# A minibinder against chloramphenicol phosphotransferase

The target was chloramphenicol phosphotransferase from an unclassified member of candidate division Zixibacteria.

Target sequence: MKSGKIIFINGVSSSGKSLLAIELQKRLTEDFFHIQLDDFIEMMPRTDDLEMFMRMVSGMNRSIAVMAEEQNNLIVDHVVIDKTWMDQCLELLGGRYVLFVGLHCPLEELERRERKRDSRRRGFARAQIENIHKGKIYDIELDTHVLGVEQCAEQMLDFYLNSFPTAFEKMRAAAGLTH

Starting binder: SRLLKAAKKLFKELEKAARKFKHNKSFQKQLKDAKDAYKFLKAEAEEDDDDDDDDDDDRRRQRTIVDTFMFLIFLRNILEEIAEEEDDDDDDDD

The predicted pose of the binder on its target:
Amino acid sequence: MKSGKIIFINGVSSSGKSLLAIELQKRLTEDFFHIQLDDFIEMMPRTDDLEMFMRMVSGMNRSIAVMAEEQNNLIVDHVVIDKTWMDQCLELLGGRYVLFVGLHCPLEELERRERKRDSRRRGFARAQIENIHKGKIYDIELDTHVLGVEQCAEQMLDFYLNSFPTAFEKMRAAAGLTH
Amino acid sequence: SRLLKAAKKLFKELEKAARKFKHNKSFQKQLKDAKDAYKFLKAEAEEDDDDDDDDDDDRRRQRTIVDTFMFLIFLRNILEEIAEEEDDDDDDDD
């Protein structure tokens, strides 16, 4: 299938995904769109409807597929904490080039970043970290606190240039979705 | 708000469900994390009447709403995990 290439970064909100995406975008010689959950959140009306939020994420996931079908290369900056979001991405993006990147950060550093935004803020990073990587297979797992953003981007670029991603197809096989 | 009421309801359901798994350190840790997150959301809701907020008040409110959505999703995921564990534990008497 002639589809754009997807570099899919999954990590908690404070893990440095956007900075990593920007740094990687600078290093890639091909043009890549940066698609991020925050942009879709910014488009939302004010609402207390969780199901509208869920439909927005579903629309984002479908938009990733549509953009790739138009032969656009994409860096996706996502927080995949719900199984239905992961299942949807596996279904929509299967058979494409998808480099699946797990972006980690030590819990202590995430909690420090969380407190910097608001000293009373507690528990959100810890809650996200327990769900976001559970059951996922990655092509690359990186840690921006350990390596820094530039070294993480270099490792992602090296994989992109020299290797073929298999993580999505492994997860699809485990879920019984492959032919 | 409606979101805070939904979060409180799901958190109470989590407390009740987790009582069956008092010795499961993972579920008890997740309960503690949920409690901490809920306390923050409650405190944020009580401060929305403060008119000393700066230029980014609308952005901060949007972030709080999204944080609440993510927390509700987190609570639902734990409750589903506990429900699955209860089904597995029914077989211990074989």

All structures and binding outcomes here were computed predictions, not laboratory measurements.

## The hydrophobic face of binder helix 3

Step 1 made two replacements in the binder, Met70→Phe and Asn77→Gln. Met70 had rested against the target's Phe53, Val79 and Ile81, while Asn77 hydrogen-bonded to the Ile81 backbone. Carrying both, the binder was predicted to bind much like the starting design, which remained the incumbent, or best design so far. Phe70 also reached target Trp85 and Gln77 kept the hydrogen bond, so both roles appeared preserved.

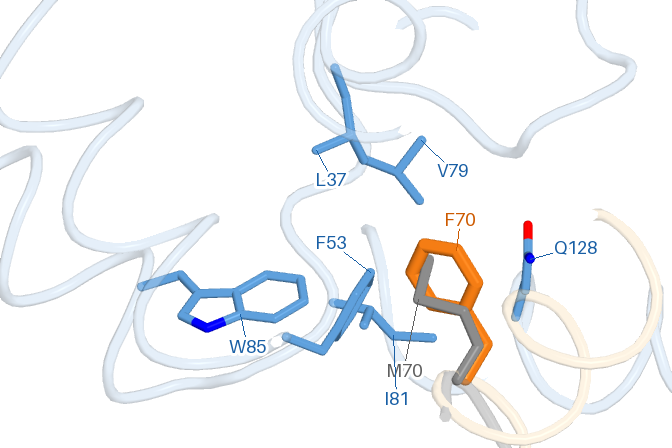
Met70→Phe near target Phe53, Val79, Ile81 and Trp85, with the old side chain gray, the new one orange and target residues blue. The close-ups each come from a single predicted structure, whose polar contacts are dashed; only those that persist from model to model count as bonds in the text.

Step 2 combined Leu3→Val with Phe69→Leu. Leu3 had touched target Asp48, and Phe69 had covered Thr47 through Leu50 as well as Phe53. The modelled complex was about as tight as the incumbent's, and the pair was set aside. Val3 still met Asp48, and Leu69 retained Asp48, Leu50 and Phe53, suggesting that a smaller hydrophobic group could serve here.

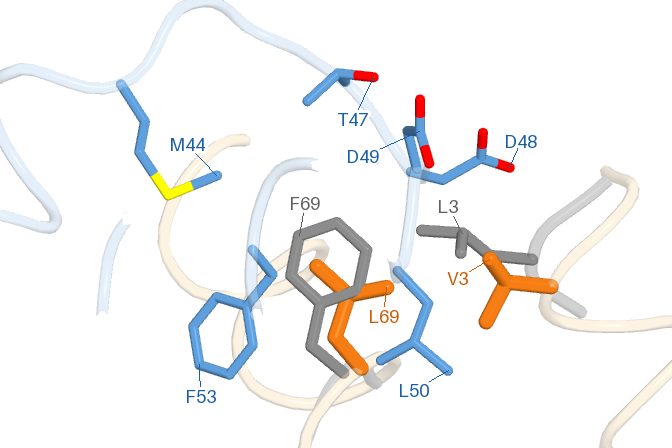
Phe69→Leu and Leu3→Val near target Asp48, Leu50 and Phe53.

Step 3 paired Met70→Ala, in the Phe53 pocket, with Leu72→Arg, where leucine had leaned on target Leu50. Together they were a predicted loss for binding and were dropped. Arg72 kept Leu50 and hydrogen-bonded to the Asp48 backbone, but Ala70 only grazed Ile81 and Gln128. An underfilled pocket was a plausible cause.

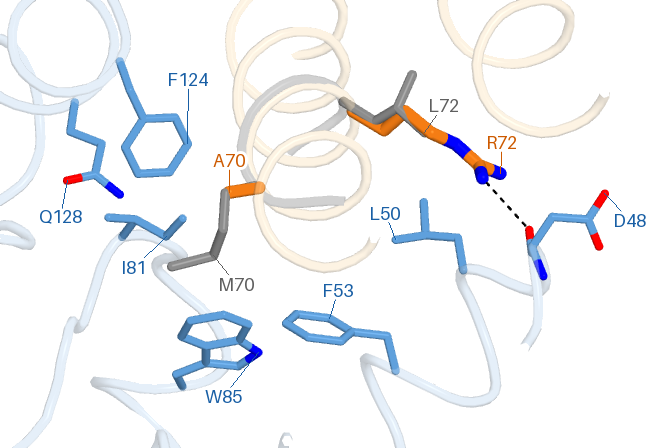
Met70→Ala and Leu72→Arg with target Asp48, Leu50, Phe53 and Ile81.

Step 4 introduced Asp67→Leu and Phe69→Lys. Asp67 had formed a salt bridge with target Arg121 and touched Phe124; Phe69 had lain over Leu50, Phe53 and the adjoining loop. The binder was expected to bind less well, so the incumbent stayed. Leu67 kept only Phe124, while Lys69 hydrogen-bonded to the Thr47 backbone and still met Leu50 and Phe53. Either the missing salt bridge or a charge beside hydrophobic residues could have been responsible.

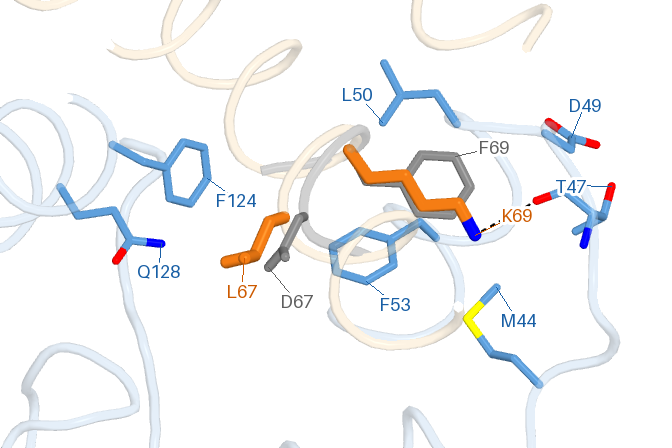
Phe69→Lys and Asp67→Leu with target Thr47, Leu50, Phe53 and Phe124.

## The rim and the central pocket

Step 5 made Leu41→Ile and Glu81→Lys. In the binder, Leu41 had contacted target Phe124, and Glu81 had paired with target Lys134. The replacements greatly destabilized the predicted complex and were discarded. No reliable binding geometry emerged. Repulsion from Lys134 was one possible reason, and the different shape of isoleucine another.

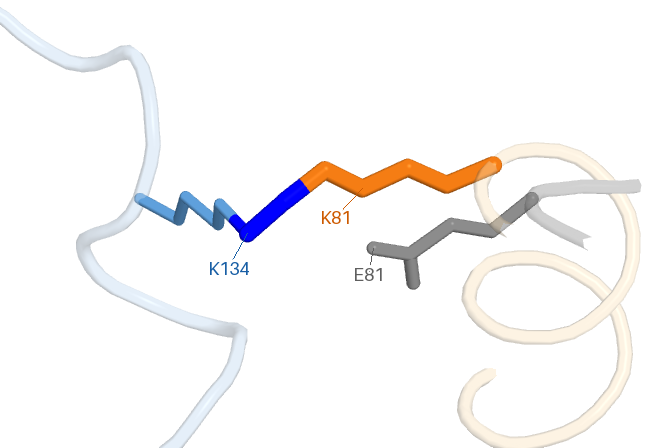
Glu81→Lys beside target Lys134.

Step 6 tested Gln30→His and Arg76→Ile. Gln30 had touched target Glu130, while Arg76 had lain along Leu50 and formed a salt bridge with Glu51. The model indicated a poorer binder than the incumbent, and neither change was kept. His30 hardly reached Glu130, Ile76 found no lasting partner, and the binder shifted, losing its Asp33 bridge to target Arg126. Charge pairs at the rim may have helped hold its orientation.

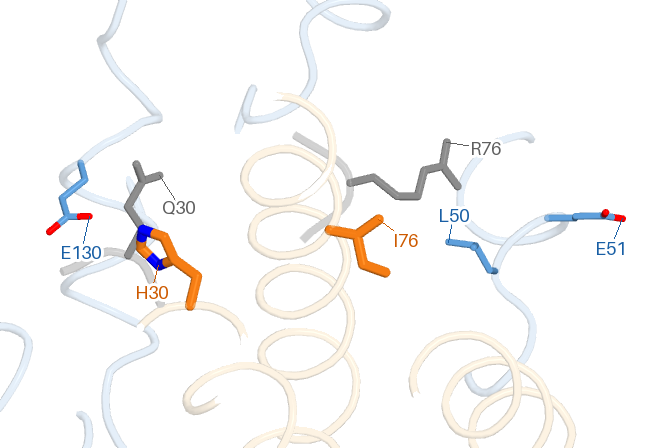
Arg76→Ile and Gln30→His with target Leu50, Glu51 and Glu130.

Step 7 brought Val66→Gly and Met70→Gln. Val66 had met target Ile41, and Met70 had occupied the pocket of Phe53, Val79 and Ile81. Carrying these, the binder was predicted to bind far worse, and the incumbent stood. It could not be placed with confidence. Glycine removes a side chain and tends to weaken helices, while glutamine brings a polar amide to a greasy site; either could have mattered.

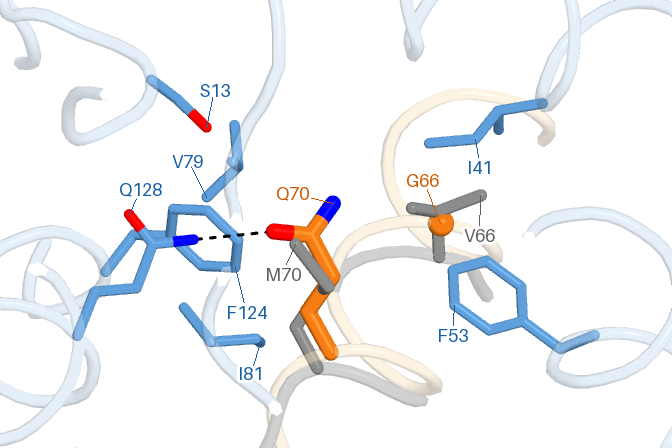
Met70→Gln and Val66→Gly with target Ile41, Phe53, Val79 and Ile81.

Step 8 joined Gln30→Met, at the contact with target Glu130, to Met70→Phe in that same pocket. The complex was predicted to be tighter, and this design became the incumbent. Met30 lay against both Arg126 and Glu130, while Phe70 added Trp85 to the methionine's partners. Broader packing probably helped, but Phe70 had brought no gain alongside Gln77, so it could not take the credit alone.

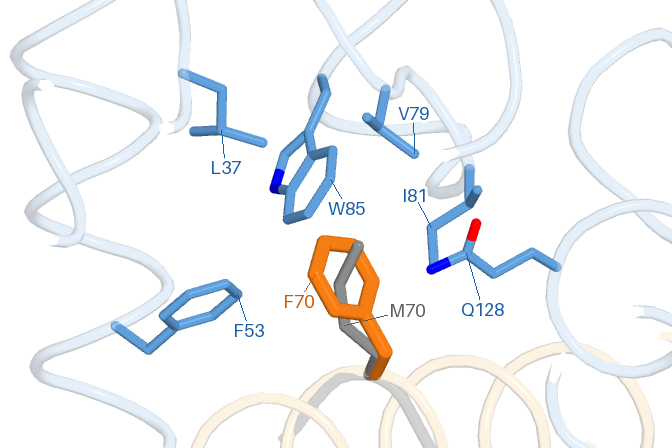
Met70→Phe among target Leu37, Phe53, Val79, Ile81 and Trp85.

## The target loop from Met44 to Asp49

Step 9 made Ala6→Gln and Gln62→Trp. Ala6 had no persistent target contact, and Gln62 had only brushed target Ile41. The pair was a computed gain for binding and was carried forward. Gln6 still had no steady partner, whereas Trp62 spread across Ile41, Met44, Arg46 and Thr47. The large ring covering little-used surface was the likelier explanation, although it was not tested alone.

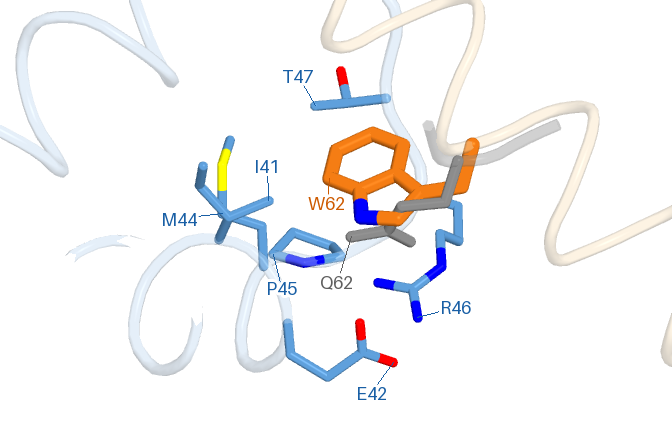
Gln62→Trp beside target Ile41, Met44, Arg46 and Thr47.

Step 10 combined Leu3→Lys with Lys29→Gln. Leu3 had rested on target Asp48, and Lys29 on Arg126 despite their like charges. The binder was expected to bind worse, and the incumbent was retained. Lys3 touched Asp48 and Asp49 and hydrogen-bonded to the Asp48 backbone, while Gln29 scarcely reached Arg126 or Glu130. Binder Ala37 and Phe74 lost contact with target Gly123 and Glu130, respectively, but the contacts offered no clear explanation.

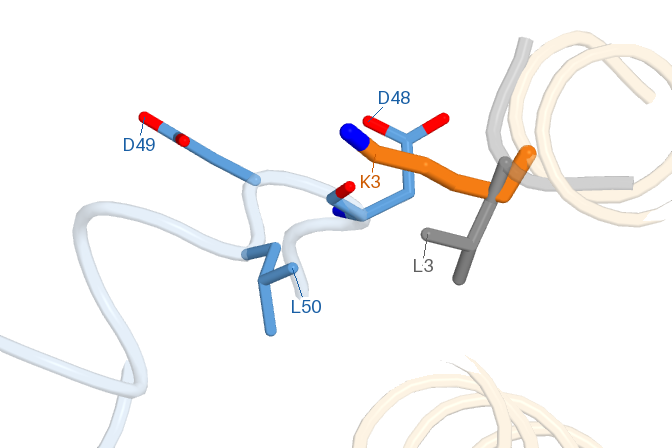
Leu3→Lys near target Asp48, Asp49 and Leu50.

Step 11 introduced Arg59→Glu and Phe69→Tyr. Arg59 had lacked a steady partner, while Phe69 had touched target Asp48, Asp49, Leu50 and Phe53. The replacements stabilized the modelled complex, and both entered the incumbent. Glu59 formed a salt bridge with Arg46, though it also lay near the like-charged Glu42. Tyr69 kept Leu50 and Phe53 and hydrogen-bonded to the backbones of Thr47 and Asp49. Polar links added without sacrificing hydrophobic cover probably explained the joint gain.

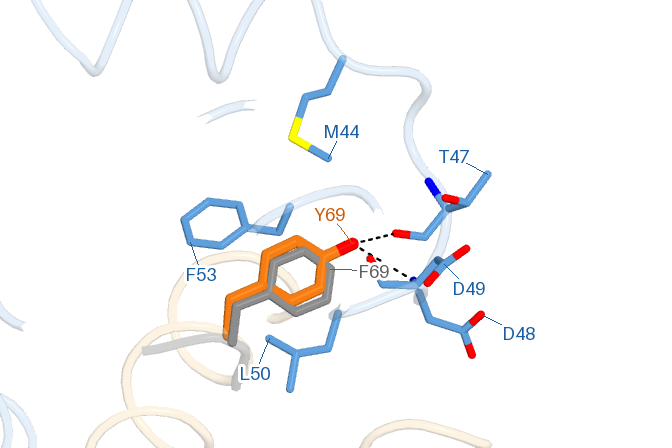
Phe69→Tyr with target Thr47, Asp49, Leu50 and Phe53.

## The surfaces around target Phe124 and Phe53

Step 12 paired Asp33→Glu with Phe71→His. Asp33 had touched target Gly123 and bridged to Arg126, close to Glu111; Phe71 had only skimmed Phe124. The result was predicted to be a much poorer binder and was not kept. Glu33 preserved the bridge but approached the like-charged Glu130, and His71 settled against Phe124. Binder Ala37 lost its backbone hydrogen bond to target Arg122, suggesting a disturbed fit along helix 2.

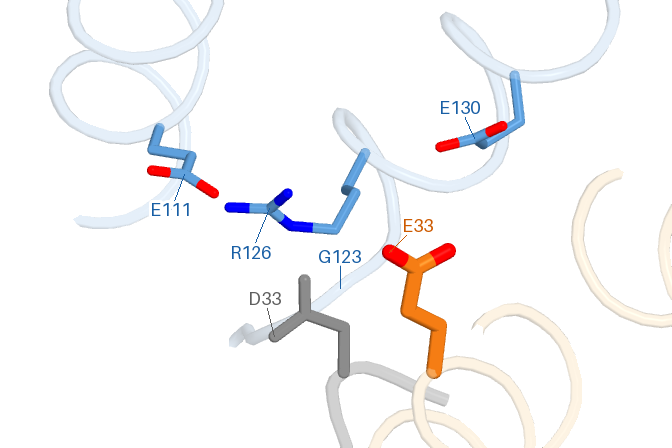
Asp33→Glu among target Glu111, Gly123, Arg126 and Glu130.

Step 13 made Lys29→Arg and Ala37→Glu. Lys29 had sat near target Arg126, while Ala37 had touched Gly123 and Phe124 and hydrogen-bonded to Arg122, backbone to backbone. Carrying both, the binder was computed to bind like the incumbent, which stayed. Arg29 leaned on Arg126, and Glu37 kept Phe124 and gained a salt bridge to Arg121 but lost the backbone bond. Gains and losses may have cancelled.

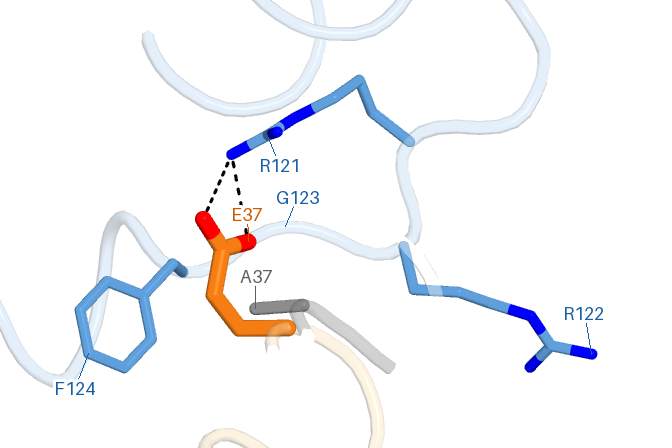
Ala37→Glu beside target Arg121, Arg122, Gly123 and Phe124.

Step 14 tested Phe40→Tyr with Phe71→His. Phe40 had lain against target Arg120, Arg121 and Phe124, which Phe71 had merely grazed. The predicted complex was far looser, and the pair was dropped. Tyr40 kept those partners and added Asp118, while His71 made little contact, so these contacts did not explain the decline. Its recurrence with His71 hinted that Phe71 supported the binder's own fold, but that replacement was never isolated.

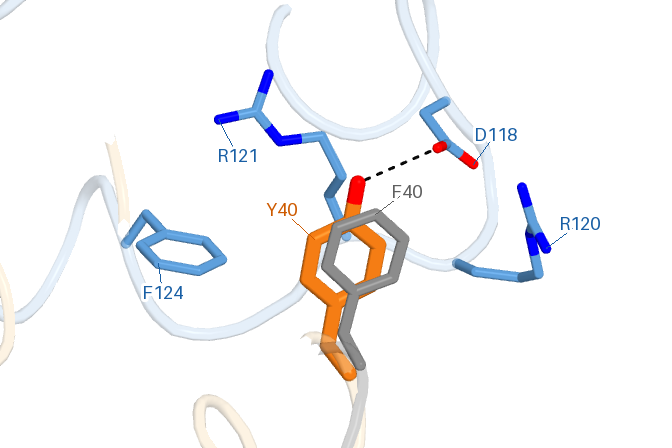
Phe40→Tyr with target Asp118, Arg120, Arg121 and Phe124.

Step 15 combined Trp62→Gln and Ile73→Asp. Trp62 had covered target Ile41, Met44 and Arg46, and Ile73 had nestled among Leu50, Phe53, Met54, Ile81, Asp82 and Trp85. This was a large predicted loss for binding, and the incumbent remained. No dependable arrangement was found. Earlier designs had docked with Gln62, so suspicion fell mainly on Asp73, which would bury a charge in a hydrophobic site beside target Asp82.

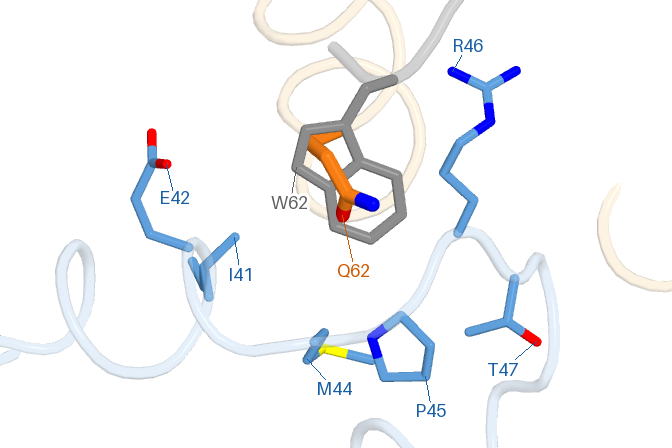
Trp62→Gln near target Ile41, Met44, Arg46 and Thr47.

## The whole interface

The best design came from step 11 and carried Ala6→Gln, Gln30→Met, Arg59→Glu, Gln62→Trp, Phe69→Tyr and Met70→Phe. It was predicted to bind far better than the starting design, through a confidently modelled interface.

Final binder: SRLLKQAKKLFKELEKAARKFKHNKSFQKMLKDAKDAYKFLKAEAEEDDDDDDDDDDDERRWRTIVDTYFFLIFLRNILEEIAEEEDDDDDDDD

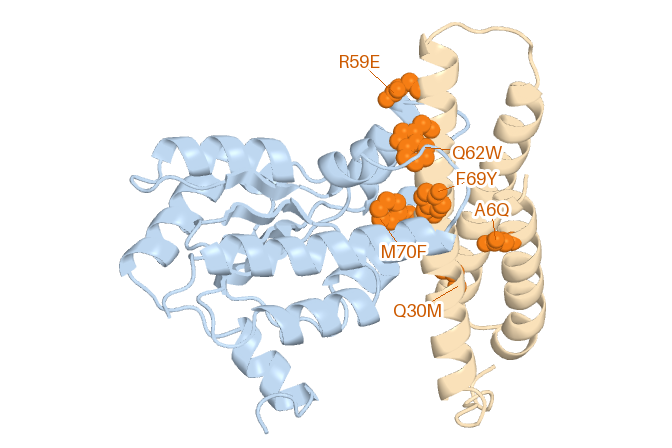
The final complex, with the target pale blue, the binder pale orange and side chains that differ from the start as orange spheres.

The predictions favored a hydrophobic center on binder helix 3: phenylalanine or methionine at 70 and isoleucine at 73, facing the target's Phe53 and Ile81, with valine at 66 against Ile41. Along the target's loop, they favored tryptophan at 62, glutamate at 59 opposite Arg46, and tyrosine at 69 for both packing and backbone hydrogen bonds. On helix 2, the best design kept Phe40 and Leu41 against target Phe124 and placed methionine at 30 over Arg126. Around these, binder Asp33, Asp67, Arg76 and Glu81 paired with target Arg126, Arg121, Glu51 and Lys134, respectively.

Because replacements came in pairs, individual contributions remained uncertain. The predictions nevertheless argued against small or polar residues at 66 and 70, charges at 69 and 73, histidine at 71, and removing or reversing the charges in those salt bridges.